The target is an archaeal class IV adenylate cyclase.

Target sequence: MLEIEAKARINRKKIKSRLVELGVKFLKREKQEDIYFNHPTRDFAKSDEALRIRRVGREFYLTYKGPKLDKLTKTREEHEVKISSFEEAKEILKKLKFREVATIRKKREYYALENFVIALDEVEGLGSFVEVEKKAGQYNPEEMTNFLKKLGIKERDFERRSYLEMLLAR

Starting binder sequence: MTREELKAELRRLARRNPREAKAFAREHGISLEDLQEAVLSVFFEIDVANGEDEAIAFFERSGDEEIIAFVKRALGL

Predicted complex (target, then binder):
Amino acid sequence: MLEIEAKARINRKKIKSRLVELGVKFLKREKQEDIYFNHPTRDFAKSDEALRIRRVGREFYLTYKGPKLDKLTKTREEHEVKISSFEEAKEILKKLKFREVATIRKKREYYALENFVIALDEVEGLGSFVEVEKKAGQYNPEEMTNFLKKLGIKERDFERRSYLEMLLAR
Amino acid sequence: MTREELKAELRRLARRNPREAKAFAREHGISLEDLQEAVLSVFFEIDVANGEDEAIAFFERSGDEEIIAFVKRALGL
């Protein structure tokens, strides 16, 4: 499955006021704990790949993200499965010699407006961000950029790095 | 009433008293999804204005266990 998204740094209070003005639908709020792994014999940072397990309350997921498919679209191949045990998945990856490289903890709020899902994030150690994902239809970089501007987000606040990349660069 | 009028009345009742909104939804055959959307809309309004604790307290004061559980699930609680 392809994931199409954009990310920006935000002032949380300012953007929430803007979301109220735009009449967004609040969907849910959750705490996410993501453990990222690197492959035993290749470097996912160099190959532009990611592997993680995620905990959200009592739900757990295993996710693979492939390299960006298009320089212009920031589209990635993504595969995600729900799993029954966070700890057993971690042990399986450990026995296969994958190495933990970081844990990312965030509080995420989801909203919907038009054909977009909006995630507001408070990320431990990194600050506040918004991620916007197109729910359906063809990806258009200009459409995504214009939507971010509608939210009051300036181009200087756009962030092209993943949270993992930002955390590892500290 | 039109669908839009029903949703507007549902939202108004949910802001006043979530039990009344639930009763209204049952009376008019309004889907659970539409009731839940109204509930979350009211939650977001109060959360932005007064914070999460006040928004939760508003729904807890309704005494409706089903609505309270839904709000808490939406918050990951």

All structures and outcomes here are computed rather than measured, so any gain, loss or preservation of binding is a computational prediction.

## Mutant 1: F43Q

F43Q, in the binder's third helix, is expected to hurt. Phe43 rests against Phe26, on a strand of the target, whereas the glutamine mutant cannot be placed reliably. A polar amide is probably a poor substitute for an aromatic ring against this nonpolar side chain. The starting design is retained.

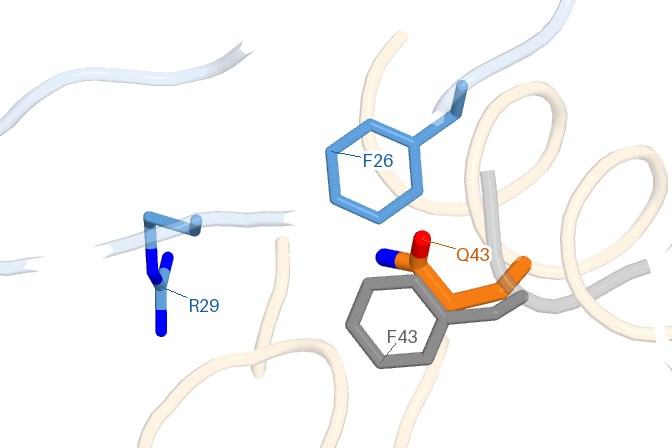
F43Q beside target Phe26 and Arg29, with the old side chain in gray, the new one in orange and the target's residues in blue. Only one of the repeated predictions is pictured each time, with dashes for its possible hydrogen bonds; a bond that most other predictions lack is treated as absent in the text.

## Mutant 2: L40K

L40K brings a predicted loss. Leu40, a turn earlier in the same helix, lies against target Phe26 and Leu27. With lysine there, the model finds no trustworthy binding arrangement, plausibly because a charged, flexible side chain suits this hydrophobic patch poorly. Leu40 stays.

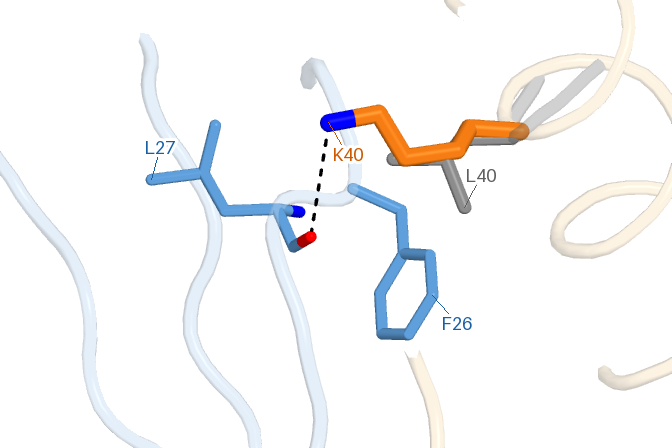
L40K with target Phe26 and Leu27.

## Mutant 3: D47E

D47E is favored by the calculation. Asp47, in the third helix, forms salt bridges with target Lys16 and Arg29 but lies near the like charge of target Glu109. Glutamate keeps the bridges and, in this model, avoids that neighbor.

The binder also shifts. Its Glu33 pairs with target Lys25, Phe44 reaches target Lys16 and Val48 meets target Ser17, while Phe43 leaves target Phe26 and Phe44 leaves target Val20 and Val24. The extra methylene may let the acid reach its partners from a better overall position. This mutant becomes the best design so far.

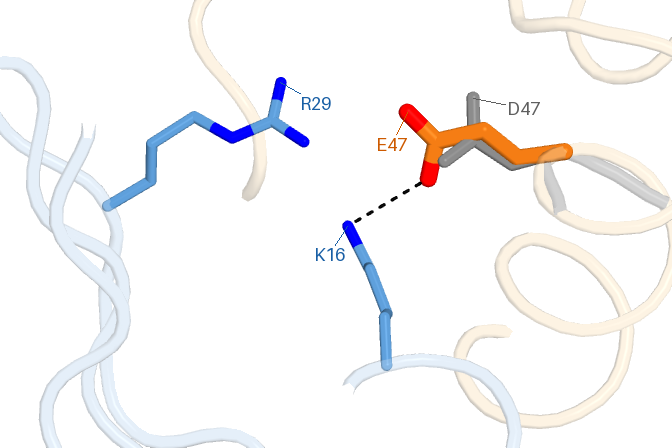
D47E with target Lys16 and Arg29, the old binder superimposed on the new pose.

## Mutant 4: F44H

With F44H, the modelled interaction gets much weaker than in the D47E design. Phe44, in the third helix, contacts target Lys16, Phe26 and Tyr111; the histidine mutant has no dependable pose. Histidine keeps a flat ring but adds polar nitrogens, which this largely nonpolar site probably accommodates badly. The mutation is dropped.

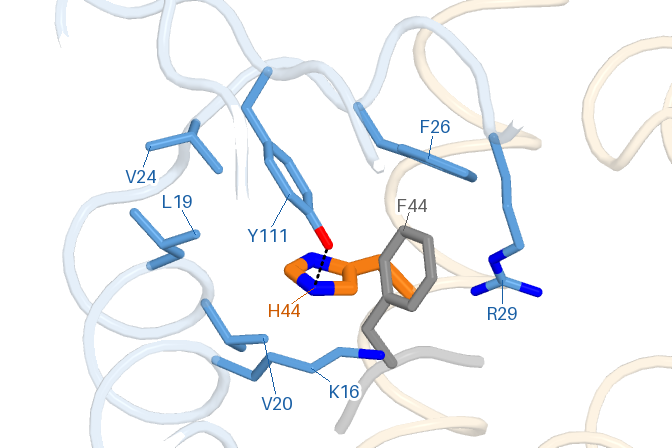
F44H amid target Lys16, Leu19, Val20, Val24, Phe26, Arg29 and Tyr111.

## Mutant 5: L77D

L77D, at the binder's C-terminus, is strongly disfavored by the calculation. Leu77 only grazes target Arg29, and aspartate makes no lasting contact with the target. Binder Leu75 loses its backbone hydrogen bond to Arg29, while binder Phe44 gains target Leu19, Val20 and Val24. These changes do not readily explain so large a penalty, and Leu77 is kept.

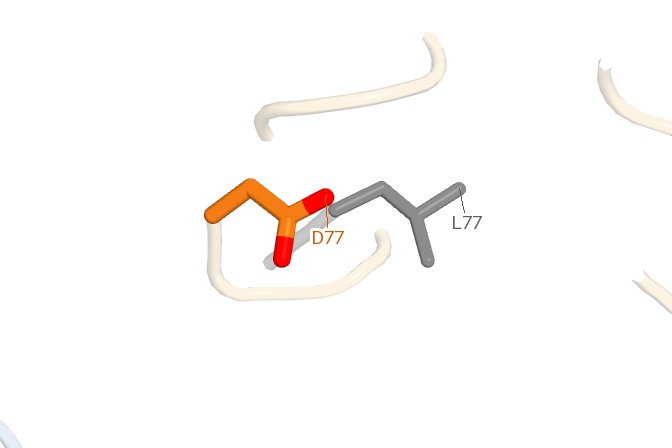
L77D, the old binder superimposed on the new pose, with no target residue near enough to be drawn.

## Mutant 6: V48H

V48H produces a large predicted loss. Val48, in the third helix, sits against target Lys13, Lys16 and Ser17, and with histidine the binder's placement becomes uncertain. A larger, more polar ring may not fit where the two helices meet. The D47E design remains the best so far.

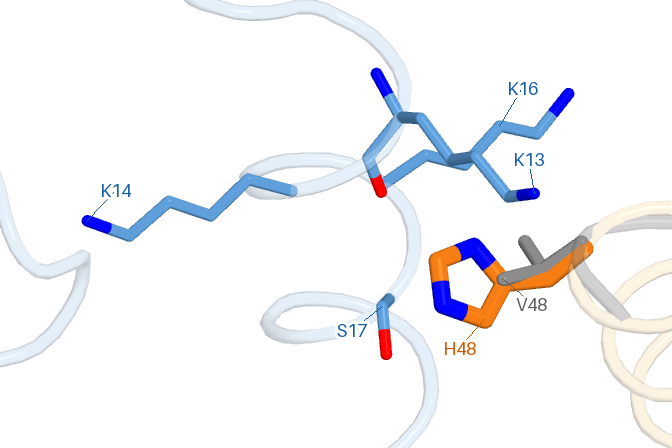
V48H with target Lys13, Lys14, Lys16 and Ser17, the mutant superimposed on the earlier design's pose.

## Mutant 7: F44L

F44L is expected to help. Leucine preserves the phenylalanine's contacts with target Phe26 and Tyr111 and trades Lys16 for Val20. Binder Phe43 returns to Phe26, and Val48 also reaches Val20. At target Arg29, a backbone hydrogen bond from binder Ala74 replaces the one from Leu75.

Taken with the histidine result, this suggests that position 44 needs hydrophobicity rather than a ring, and that a smaller side chain lets its neighbors settle against the target. D47E+F44L is now the best design so far.

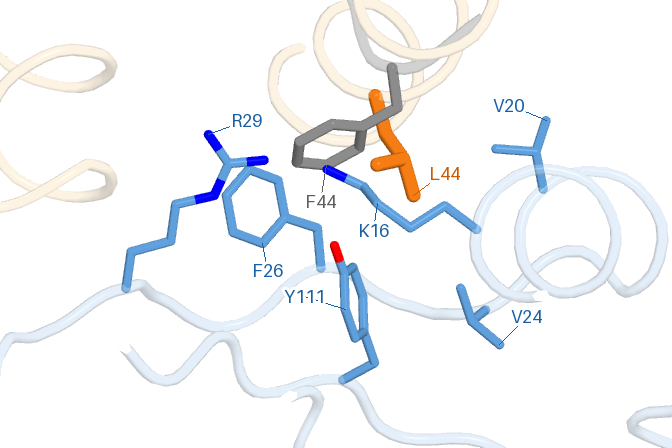
F44L amid target Lys16, Val20, Val24, Phe26, Arg29 and Tyr111.

## Mutant 8: E47A

The modelled interaction gets weaker with E47A. In the D47E+F44L design, Glu47 bridges target Lys16 and Arg29, although it is again close to target Glu109. Alanine maintains none of these contacts. Binder Leu44 also loses target Phe26, Leu75 loses Arg29, and Glu52 comes near the like charge of Glu109. The salt bridges appear to be worth more than the nearby repulsion costs, and Glu47 stays.

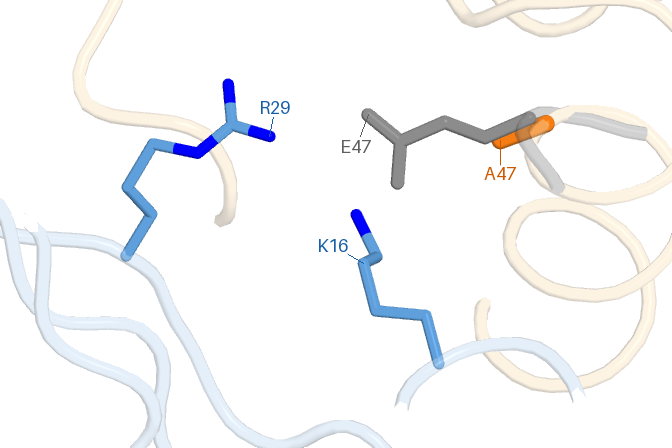
E47A with target Lys16 and Arg29.

## Mutant 9: L40P

L40P is disfavored by the calculation. Leu40 lies firmly against target Phe26, which proline merely brushes. Binder Leu75 regains a backbone hydrogen bond to target Arg29, but Glu37, Phe43 and Leu44 lose contact with target Lys25, Phe26 and Val20, respectively. Proline has a short reach and no amide hydrogen, so it may both underfill the site and distort the helix. It is not carried forward.

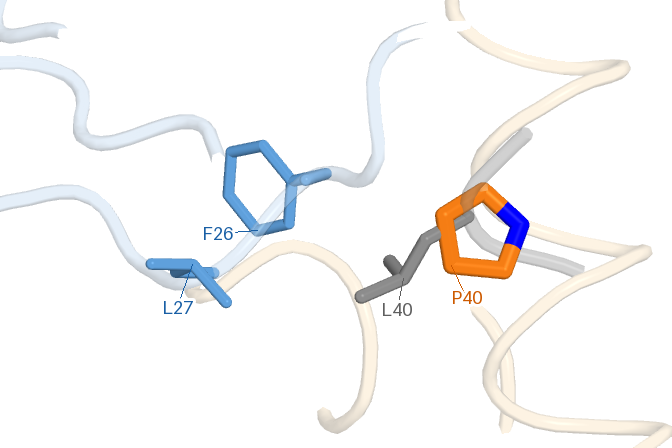
L40P with target Phe26 and Leu27.

## Mutant 10: V48E

V48E is expected to hurt considerably. Val48 now contacts target Lys16, Ser17 and Val20, and the glutamate mutant yields no convincing complex. Although nearby target lysines could in principle pair with an acid, the position seems to call for compact, nonpolar packing. Valine is retained.

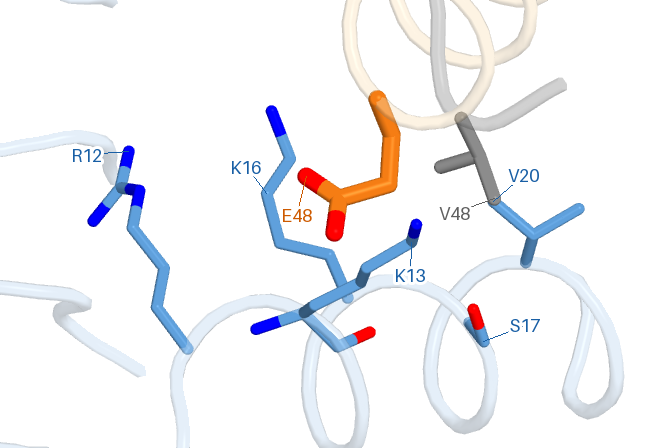
V48E with target Arg12, Lys13, Lys16, Ser17 and Val20.

## Mutant 11: L40I

For L40I the result is a predicted loss. Isoleucine contacts target Phe26 as leucine does, yet binder Glu37 parts from target Lys25, Phe43 from Phe26, and Leu44 from Val20. As the two side chains are isomers, shape is the likely cause: branching next to the backbone may alter how the helix sits. The design keeps leucine.

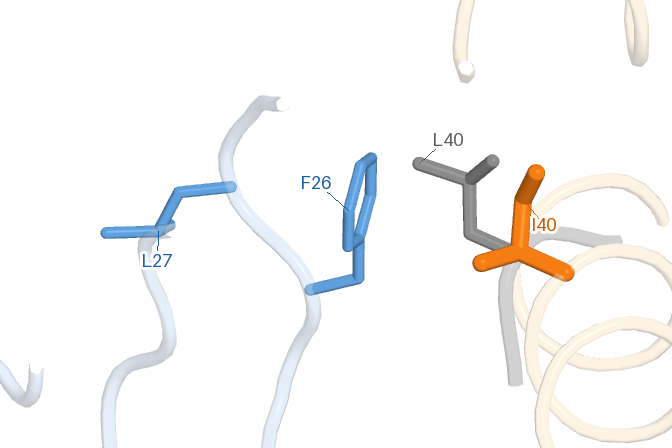
L40I with target Phe26 and Leu27.

## Mutant 12: V48Y

The calculation strongly disfavors V48Y. Tyrosine keeps the valine's contacts with target Ser17 and Val20 and adds a hydrogen bond to Ser17, but no longer touches Lys16. The contacts alone do not account for the size of the effect. Like histidine and glutamate, however, tyrosine is larger and more polar than valine, and either property may be responsible. D47E+F44L remains the best design so far.

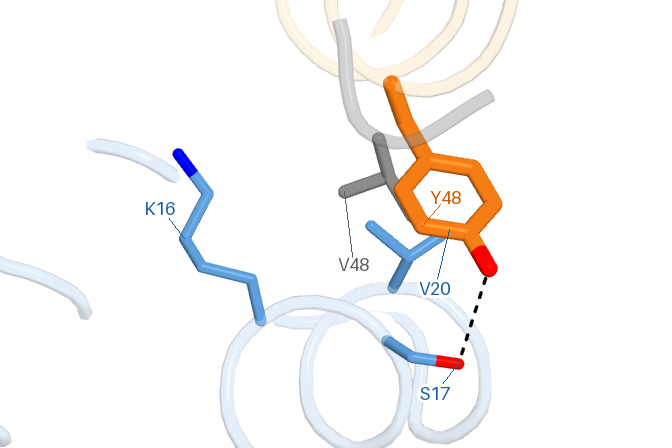
V48Y with target Lys16, Ser17 and Val20.

## Mutant 13: E47F

E47F makes the modelled interaction far weaker. Phenylalanine cannot form the glutamate's salt bridges with target Lys16 and Arg29, and no reliable pose emerges. The penalty exceeds that for alanine, perhaps because the ring crowds a charged site in addition to removing the acid. The mutation is discarded.

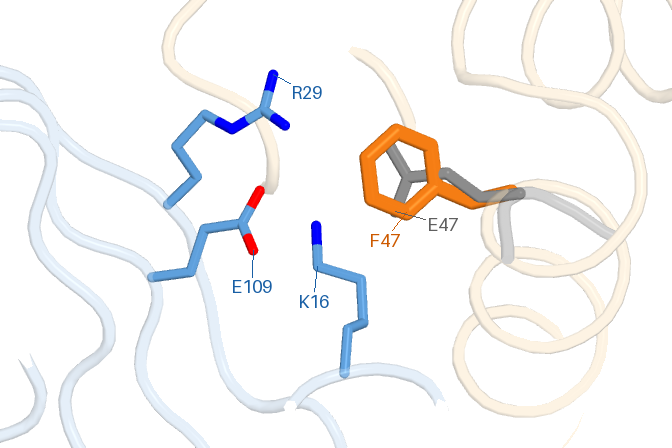
E47F with target Lys16, Arg29 and Glu109.

## Mutant 14: L40F

L40F is expected to hurt. The ring takes over the leucine's contact with target Phe26, and binder Ala74 also reaches that residue. However, binder Phe43 and Leu75 lose Phe26, and Glu37 loses target Lys25. Together with the other substitutions here, this suggests that hydrophobicity is not enough and that leucine's shape best lets several side chains share Phe26. Leu40 is kept.

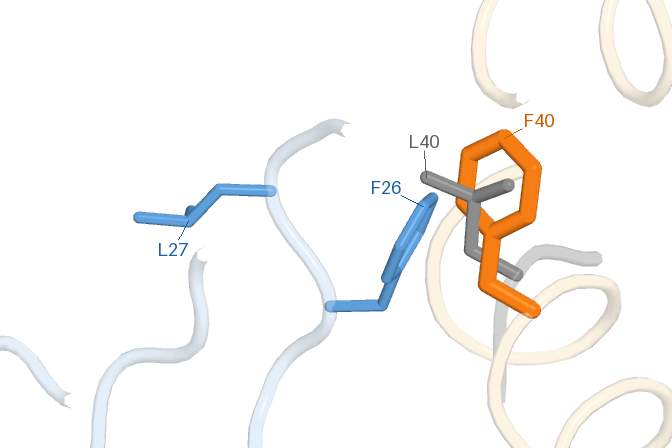
L40F with target Phe26 and Leu27.

## Mutant 15: A74T

A74T, in the binder's fifth helix, gives a predicted gain. Ala74 meets the target through a backbone-to-backbone hydrogen bond with Arg29. Threonine preserves that bond and adds contact with target Phe26, while binder Leu44 and Val48 lose touch with target Val20. The slightly larger side chain probably fills space beside Phe26, outweighing what is given up. D47E+F44L+A74T becomes the best design so far.

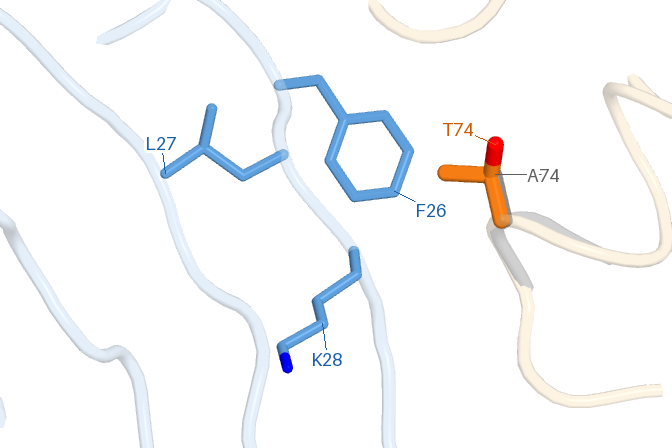
A74T with target Phe26, Leu27 and Lys28.

## Mutant 16: L75Y

L75Y, also in the fifth helix, gives a large predicted loss. Tyrosine contacts target Phe26 and Arg29, as leucine does, but binder Phe43 and Leu44 both lose Phe26. Leu44 instead reaches target Val20, and Val48 reaches Lys16 and Val20. The bulkier ring may displace the third helix from Phe26, a loss the new contacts apparently cannot offset. Leu75 is retained.

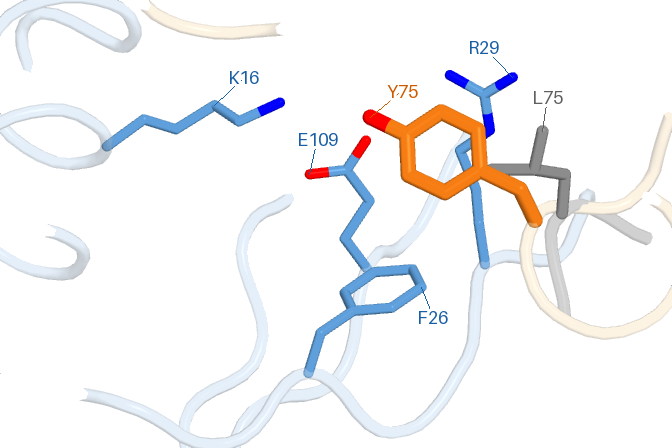
L75Y with target Lys16, Phe26, Arg29 and Glu109.

## Final design and what the predictions favor

The best design overall is D47E+F44L+A74T. Its interface is modelled with confidence, and its predicted binding is far better than that of the starting design.

Final binder sequence: MTREELKAELRRLARRNPREAKAFAREHGISLEDLQEAVLSVFLEIEVANGEDEAIAFFERSGDEEIIAFVKRTLGL

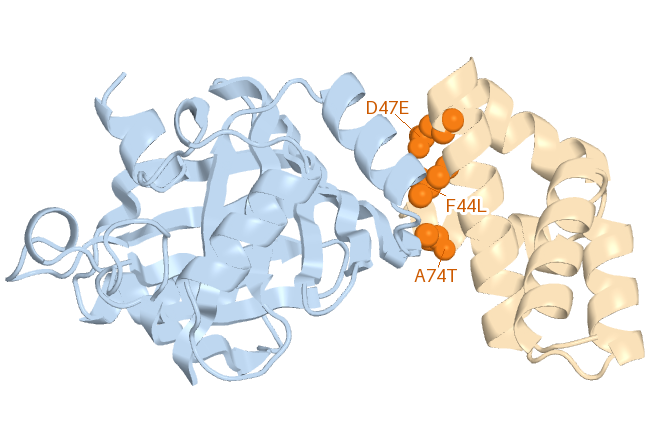
The final complex, with the target in pale blue, the binder in pale orange and the side chains that differ from the start as orange spheres.

The predictions favor a closely fitted, mostly hydrophobic cluster around target Phe26, formed by binder Leu40, Phe43, Leu44, Thr74 and Leu75. Leucine is preferred to every alternative tried at positions 40 and 75, and at 44, where it also contacts target Tyr111. Phenylalanine is preferred to glutamine at 43, and threonine to alanine at 74. Position 48, facing the target helix at Ser17, does best with compact, nonpolar valine.

Beside this cluster, the calculation favors an acid at binder position 47, glutamate more than aspartate, to pair with target Lys16 and Arg29. In the final model, Arg29 also forms a salt bridge with binder Glu52 and a backbone hydrogen bond with Thr74. Target Lys25 pairs with binder Glu33 and touches Glu37, although neither these positions nor 52 were mutated.

The changes predicted to be harmful are polar or charged side chains at binder positions 40, 43 and 44, larger polar ones at 48, removal of the acid at 47, and aspartate at 77. Proline, isoleucine or phenylalanine at 40 and tyrosine at 75 are also best avoided, since each costs neighboring binder residues their contact with target Phe26.